# Side-chain replacements in a nanobody against an S26 peptidase domain

The starting design was a nanobody modelled against a peptidase S26 domain-containing protein from Streptosporangiales, with CDR2 and CDR3 lying along the target's strands. Every structure and effect described here was computed, and none was measured.

Target: MSVLLWVSGTAAGTALAAGAALAAARRRLVVVTVGGPSMEPTYVSGDRVLVLRRRSVRRGDVVVLAGPHDPPAGGLATTRWFVKRVAALPGDPVPERVRPAVPDPLVPPGKVVVLGDGARSADSRQWGYFPLDGVLGVAVRRLSRREG

Starting nanobody: DVQLVESGGGLVQPGGSLRLSCAASGRTFSRYSMGWFRQAPGKAREFVVAINSGGSTADAVSLEGRFTISRDNAKNTVYLQINSLRPEDTAVYYCASAISSGEVVGPRPEYFDYWGQGTLVTVSS

A model of the two together, with the target as the first chain:
Amino acid sequence: MSVLLWVSGTAAGTALAAGAALAAARRRLVVVTVGGPSMEPTYVSGDRVLVLRRRSVRRGDVVVLAGPHDPPAGGLATTRWFVKRVAALPGDPVPERVRPAVPDPLVPPGKVVVLGDGARSADSRQWGYFPLDGVLGVAVRRLSRREG
Amino acid sequence: DVQLVESGGGLVQPGGSLRLSCAASGRTFSRYSMGWFRQAPGKAREFVVAINSGGSTADAVSLEGRFTISRDNAKNTVYLQINSLRPEDTAVYYCASAISSGEVVGPRPEYFDYWGQGTLVTVSS
């Protein structure tokens, strides 16, 4: 039995699997341009930010997510998209700053509490819980900053 | 309701460029987020680029910046500029729209309410 053939076959299989995993991970990446000041100084308006789609979300992650559904004004449906930091996940205590906006002591299943880093942020302090299934992904780095 | 009609597809050579157009009907084009998706034969529909009403964009990293979205609110039209075309860019390209707002544009197809019929782009091998 040739050990060289066995080792060569294993090395080739590992390289192909790694290449496929990298290609799959790359297809989960999007670049978004941030609008607004809610994540200052972490992100400012005009920043291009790399987002990894559909990852496990942890406390402290910056996420791109759809907001809670409000009835559309004038009969038009509106989806609102946000960039915010995860402050609490299901089963976590609701942060004291958010307690006036929600009735529960612990975050319910399927919900997330998010806060902006900036002084001017509309987030869970105003709107309460965001849907966890509305999370697009996690911001992993700033790629560029628009000259203002 | 909004109707979307894509145009500008066709046969091109590798390395070439192409501009797709999507004409939108409707009263409130300026409030819409607009996006481009594509579907190659035998593959799932994939996100290409999008732009919201405020001009913020999202783009797929795998496309290496070769795809640029722009909009002309006066003409109710969104464009897709495709550069450095490759055979793997062969696909039906779909324009999509939603009324949306916020700090970014979301690239998830389930958040787009209206879709065009698609325009075929073929890059010769």

Numbering is sequential along each chain rather than by an antibody scheme. Binder Thr57, Asp59 and Val61 paired backbone to backbone with target Thr33, Val31 and Leu29. CDR3 paired with target Thr79, Trp81 and Gly35, and set Val104 and Pro107 against a hydrophobic surface. This design was the first running best.

## Ile99→Lys

Binder Ile99 rested against target Leu76 and made a backbone hydrogen bond with Thr79. The replacement was predicted to be strongly deleterious, leaving no reliable binding pose. Losing the hydrophobic contact may have mattered in this version of the loop.

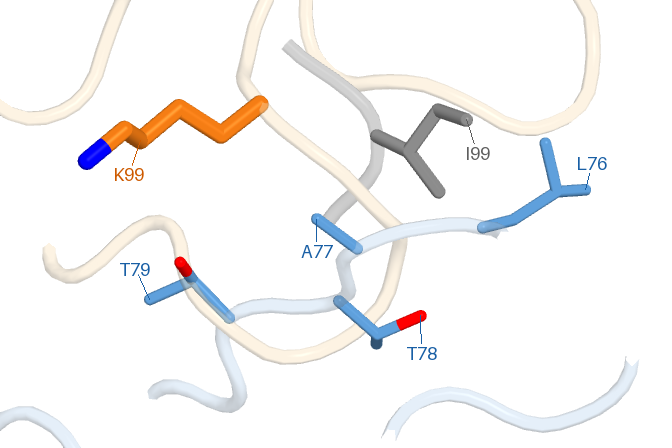
Ile99→Lys overlaid on the earlier pose near target Leu76 and Thr79, with the old side chain gray, the new one orange and target residues blue. The close-ups each come from a single predicted structure, whose polar contacts are dashed; a bond that most other predictions lack is treated as absent in the text.

## Ala58→Tyr/Arg108→Pro/Tyr111→Asp

Ala58 touched target Val32, Arg108 reached target Leu136 and the Asp133 backbone, and Tyr111 covered target Ala66, Thr79 and Trp81. The predicted effect was strongly deleterious, and the complex could not be modelled with confidence. A carboxylate is a poor substitute for a ring against tryptophan, though any of the replacements could have been responsible.

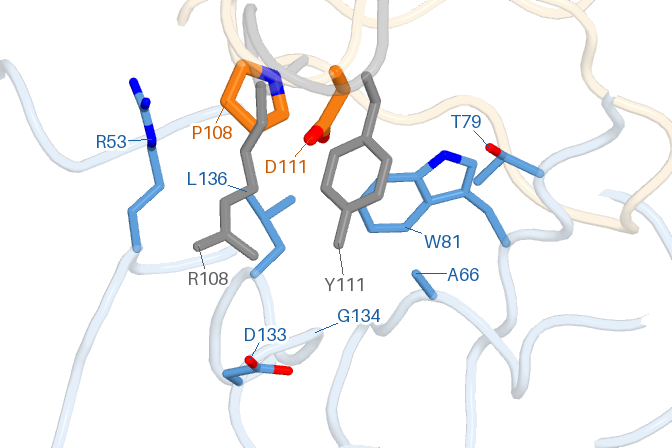
Tyr111→Asp and Arg108→Pro overlaid on the earlier pose near target Trp81, Asp133 and Leu136.

## Ile99→Leu/Ser101→Pro/Gly106→Val

Ile99 lay against target Leu76, Ser101 paired with the target backbone at Thr79 and Trp81, and Gly106 grazed Trp81. This candidate was predicted to be severely deleterious, with no dependable pose. Proline lacks a backbone NH, so it plausibly disrupted the pairing at 101.

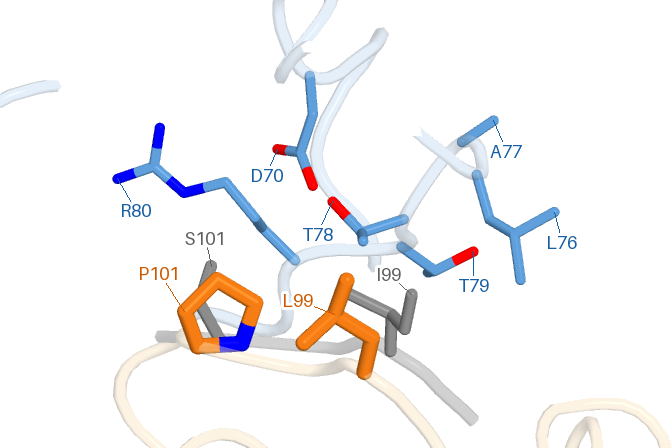
Ser101→Pro and Ile99→Leu beside target Leu76, Thr79 and Arg80.

## Arg31→Phe/Ser56→His/Gly106→Thr/Pro107→Tyr

Binder Arg31, Ser56 and Gly106 only brushed the target, at Leu76, Thr33 to Gly35, and Trp81 respectively, while Pro107 sat on target Val30 and Leu136. Together the replacements were predicted to be strongly deleterious. No trustworthy pose emerged, perhaps because larger side chains at 106 and 107 distorted the loop.

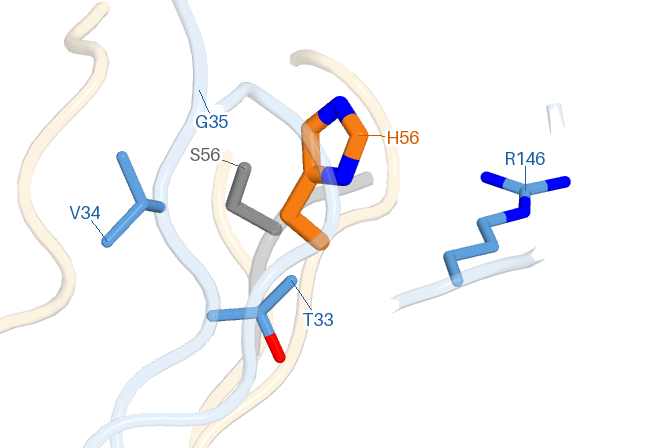
Ser56→His overlaid on the earlier pose beside target Thr33, Val34 and Gly35.

## Val104→Pro

Val104 nestled among target Val32, Trp81 and Val83. Proline here was predicted to be highly deleterious, and the binder's placement became uncertain. Since it came alone, the position itself appeared sensitive, probably needing valine's shape or an unconstrained backbone.

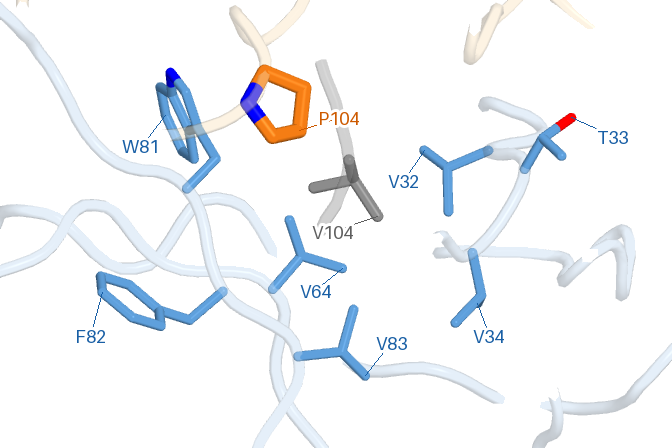
Val104→Pro overlaid on the earlier pose among target Val32, Trp81 and Val83.

## Arg108→Lys

Arg108 hydrogen-bonded to the backbone of target Asp133 and leaned on Leu136. Lysine was predicted to be neutral, so the starting design remained the running best. It kept the Leu136 contact without the hydrogen bond, suggesting that the bond contributed little.

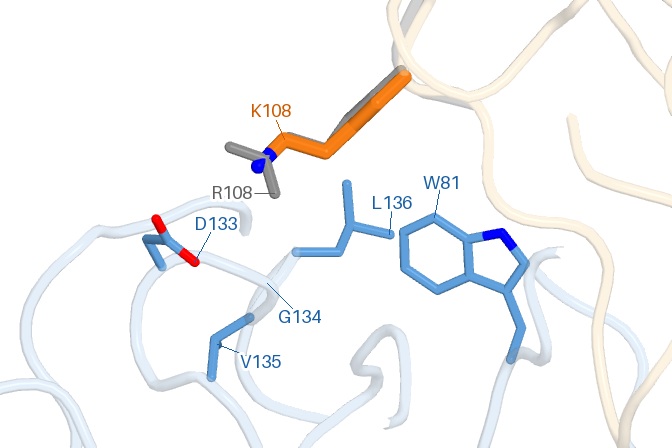
Arg108→Lys near target Asp133 and Leu136.

## Thr57→Ser/Glu103→Phe/Pro107→Lys

Thr57 hydrogen-bonded to target Thr33, and Pro107 touched target Val30 and Leu136. Besides its backbone pairing, Glu103 formed a salt bridge with target Lys84 and hydrogen bonds to Ser38 and the Val83 backbone. The combination was predicted to be strongly deleterious and gave no credible pose. Phenylalanine cannot supply those polar side-chain bonds, making it the likeliest cause, though it was not isolated.

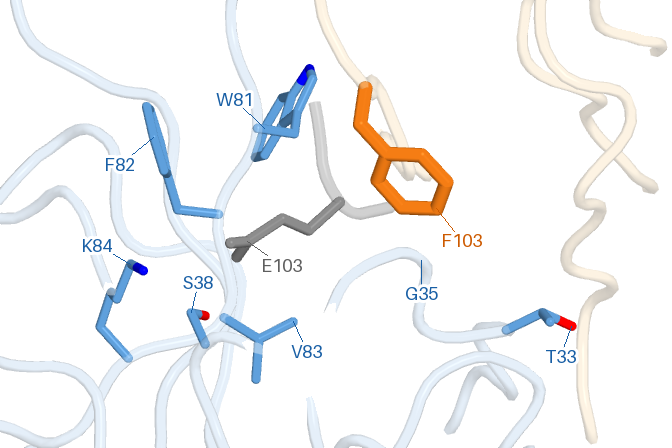
Glu103→Phe overlaid on the earlier pose near target Ser38, Val83 and Lys84.

## Thr57→Ser/Ile99→Val/Gly106→Ile

These positions met target Thr33, Leu76 and Thr79, and, faintly, Trp81. Although two replacements were conservative, the predicted effect was severely deleterious, without a reliable pose. Isoleucine, like valine and threonine before it, branches at the β-carbon and may have resisted the backbone conformation that Gly106 allowed.

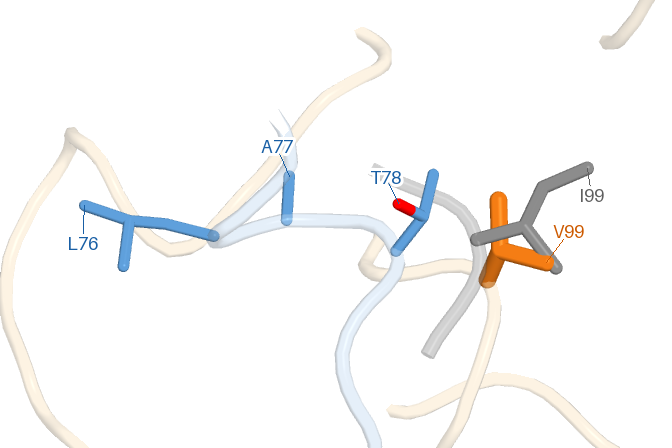
Ile99→Val beside target Leu76, Ala77 and Thr78.

## Asp59→Glu

Asp59 paired with the backbone of target Val31 and formed a salt bridge with Arg48. Glutamate was predicted to be beneficial, and this candidate became the running best. Both interactions persisted, so the contacts alone did not explain the gain. The extra methylene may have let the carboxylate reach the arginine with less strain.

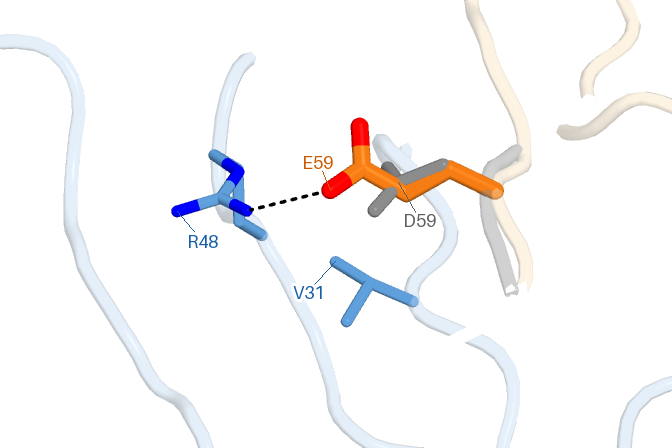
Asp59→Glu with target Val31 and Arg48.

## Arg31→Lys/Glu59→Arg/Glu103→Asp/Tyr111→Asp

Binder Arg31 now skimmed target Ala73, Glu59 and Glu103 bridged to target Arg48 and Lys84, and Tyr111 covered target Ala66, Thr79 and Trp81. This set was predicted to be deleterious. Arg59 put positive charge beside target Arg48, and the shorter Asp103 lost target Ser38 and Lys84. Asp111 retained only Trp81, Lys31 made no steady contact, and binder Arg108 lost its bond to target Asp133. Backbone pairing survived, pointing to the side-chain losses as the likely cost.

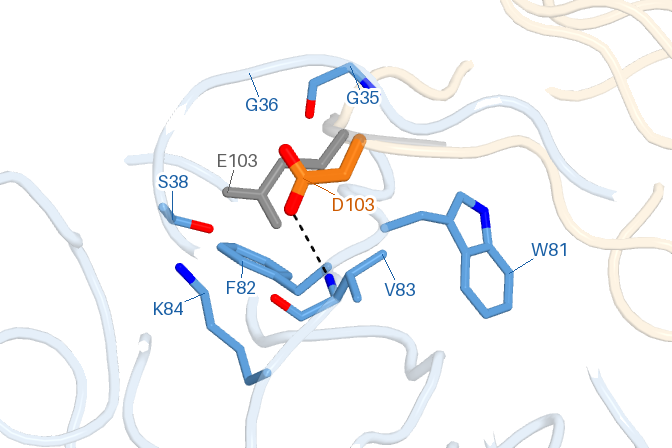
Glu103→Asp near target Ser38, Val83 and Lys84.

## Gly106→Tyr/Arg108→Leu/Tyr111→Leu

Gly106 lay at the edge of target Trp81, Arg108 contacted target Asp133, Val135 and Leu136, and Tyr111 spanned target Ala66, Thr79 and Trp81. The candidate was predicted to be deleterious. Tyr106 reached target Arg53, Val64 and Leu136, hydrogen-bonding to the last one's backbone, and Leu108 also touched Arg53. However, Leu111 kept only Trp81, and binder Pro107 came off Leu136. The added contacts apparently did not repay those losses.

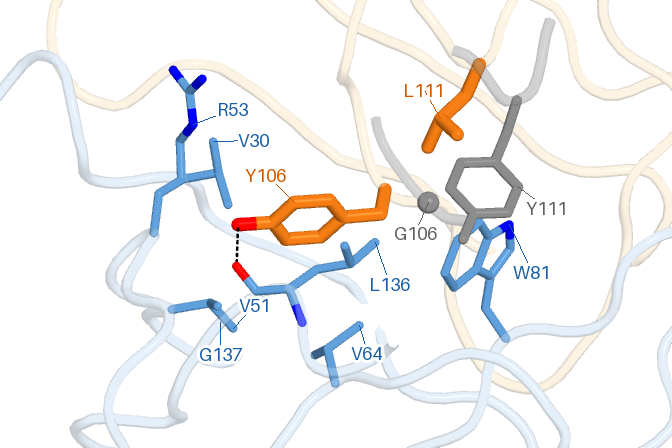
Gly106→Tyr and Tyr111→Leu near target Arg53, Val64, Trp81 and Leu136.

## Ile99→Lys/Ser101→Tyr/Arg108→Thr

Ile99 touched target Leu76, Ser101 offered backbone bonds to target Thr79 and Trp81, and Arg108 reached target Asp133, Val135 and Leu136. The prediction was beneficial, and all three replacements were carried forward with Glu59. Tyr101 preserved the pairing while laying its ring against target Thr78 and Arg80. Lys99 kept its backbone bond to Thr79 but left Leu76, and Thr108 merely grazed Leu136. Lys99 alone had fared very badly, so the tyrosine may have compensated, although the Glu59 background also differed.

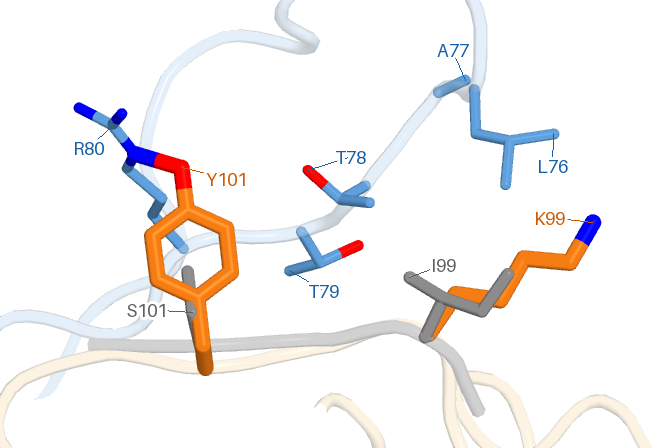
Ser101→Tyr and Ile99→Lys near target Leu76, Thr78 and Arg80.

## Glu59→Asp/Gly106→Val/Tyr111→Asp

Glu59 lay along target Val31 and bridged to Arg48, Gly106 brushed target Trp81, and Tyr111 sat against that same tryptophan. Changing all three was predicted to be strongly deleterious, and no dependable pose remained. Aspartate at 59 had supported a pose in the starting design, so β-branching at 106 and the lost ring at 111 were the stronger suspects.

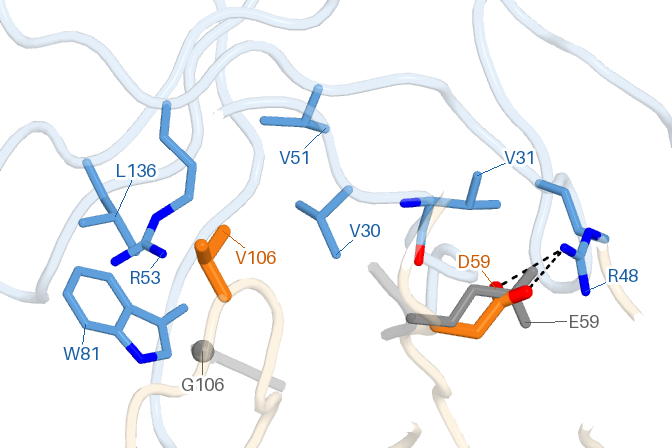
Glu59→Asp and Gly106→Val near target Val31, Arg48 and Trp81.

## Ser56→Asn/Ala98→Gly/Ser100→Thr/Gly106→Ser

Ser56 skimmed target Thr33 to Gly35, Ala98 had no steady contact, Ser100 touched target Thr79, and Gly106 grazed target Trp81. This candidate was predicted to be beneficial and became the running best. Thr100 and Ser106 both settled against Trp81, while Asn56 stayed peripheral and Gly98 remained out of contact. Binder Lys99 gained target Thr78 and Val104 gained target Val34, though Tyr111 lost target Ala66. A closer fit around the tryptophan may have helped, but no replacement was tested alone.

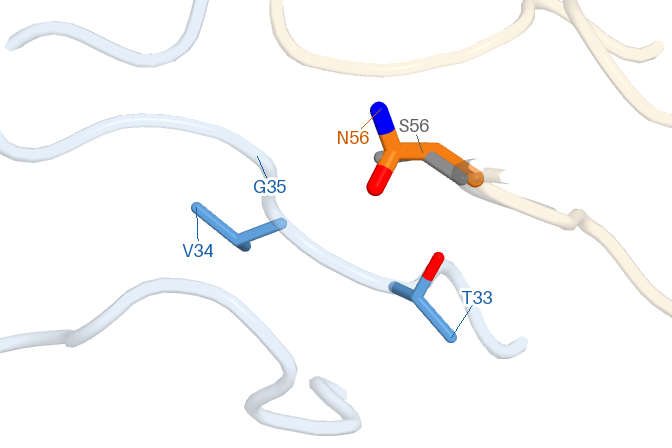
Ser56→Asn beside target Thr33, Val34 and Gly35.

## Glu59→Asp/Gly102→Tyr/Thr108→Arg/Tyr111→Ser

Glu59 engaged target Val31 and Arg48, and Tyr111 rested on target Thr79 and Trp81. Gly102 lightly touched target Arg80 and Trp81, as Thr108 did target Leu136. The result was predicted to be severely deleterious, with the binder's position unresolved. Serine removed the ring at 111, and tyrosine at 102 may have crowded a stretch flanked by backbone bonds.

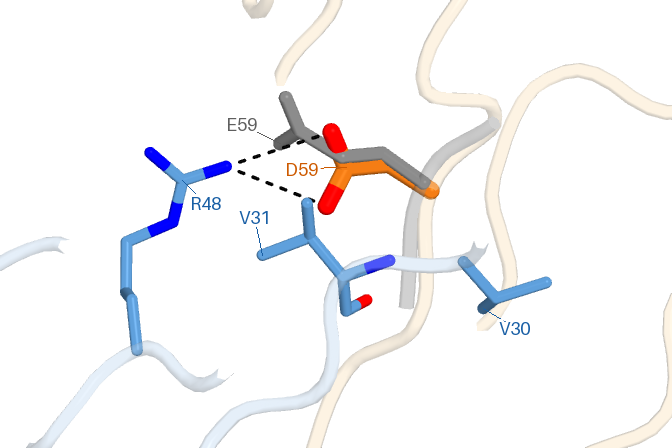
Glu59→Asp near target Val30, Val31 and Arg48.

## Glu59→Asp/Lys99→Ile/Thr100→Ser/Pro107→Ala

Glu59 bridged to target Arg48, Lys99 met target Thr78 and Thr79, Thr100 touched target Trp81, and Pro107 covered target Val30 and Leu136. These replacements were predicted to be strongly deleterious, yielding no reliable pose. Three restored starting residues, which casts suspicion on the loss of proline's contacts and rigidity, although the old residues might also have suited the altered loop poorly.

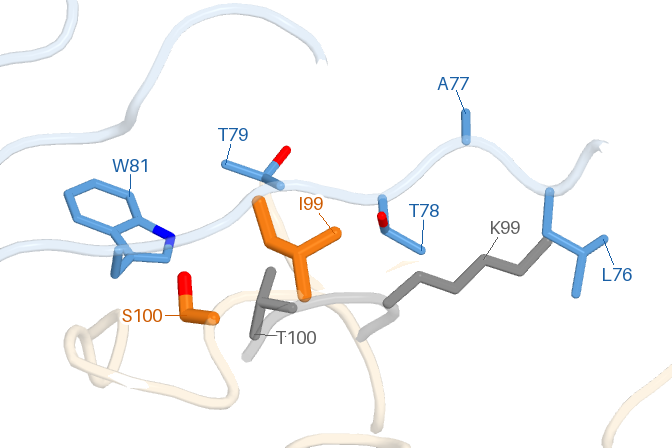
Lys99→Ile and Thr100→Ser overlaid on the earlier pose near target Thr78, Thr79 and Trp81.

## The resulting design and the target's preferences

The best design overall carried Ser56→Asn/Asp59→Glu/Ala98→Gly/Ile99→Lys/Ser100→Thr/Ser101→Tyr/Gly106→Ser/Arg108→Thr. It was predicted to be far better than the start, with a confidently modelled interface in which Tyr101 also hydrogen-bonded to target Asp70.

Final nanobody: DVQLVESGGGLVQPGGSLRLSCAASGRTFSRYSMGWFRQAPGKAREFVVAINSGGNTAEAVSLEGRFTISRDNAKNTVYLQINSLRPEDTAVYYCASGKTYGEVVSPTPEYFDYWGQGTLVTVSS

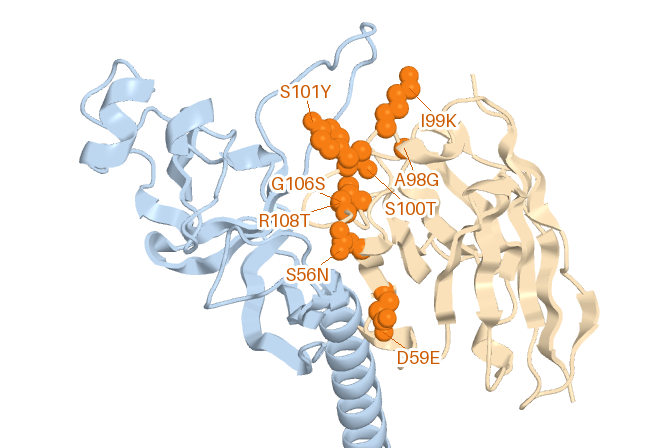
The whole final complex, with the target pale blue, the binder pale orange and side chains that differ from the start as orange spheres.

The predictions favored preserving backbone pairing from binder positions 57, 59 and 61 to target Thr33, Val31 and Leu29, and from 99, 101 and 103 to target Thr79, Trp81 and Gly35. They favored glutamate at 59 and 103, long enough to bridge comfortably to target Arg48 and Lys84. Around target Trp81, the preferred arrangement was Thr100, Val104, a small Ser106 and aromatic Tyr111, with Tyr101 against target Thr78 and Arg80, and Pro107 on target Val30 and Leu136. Position 108 tolerated some change, and lysine at 99 depended on its context.

The predictions argued against proline at 104 and, less directly because the replacements came in groups, against proline at 101, positive charge at 59, β-branched or bulky residues at 106, and giving up Glu103, Pro107 or Tyr111.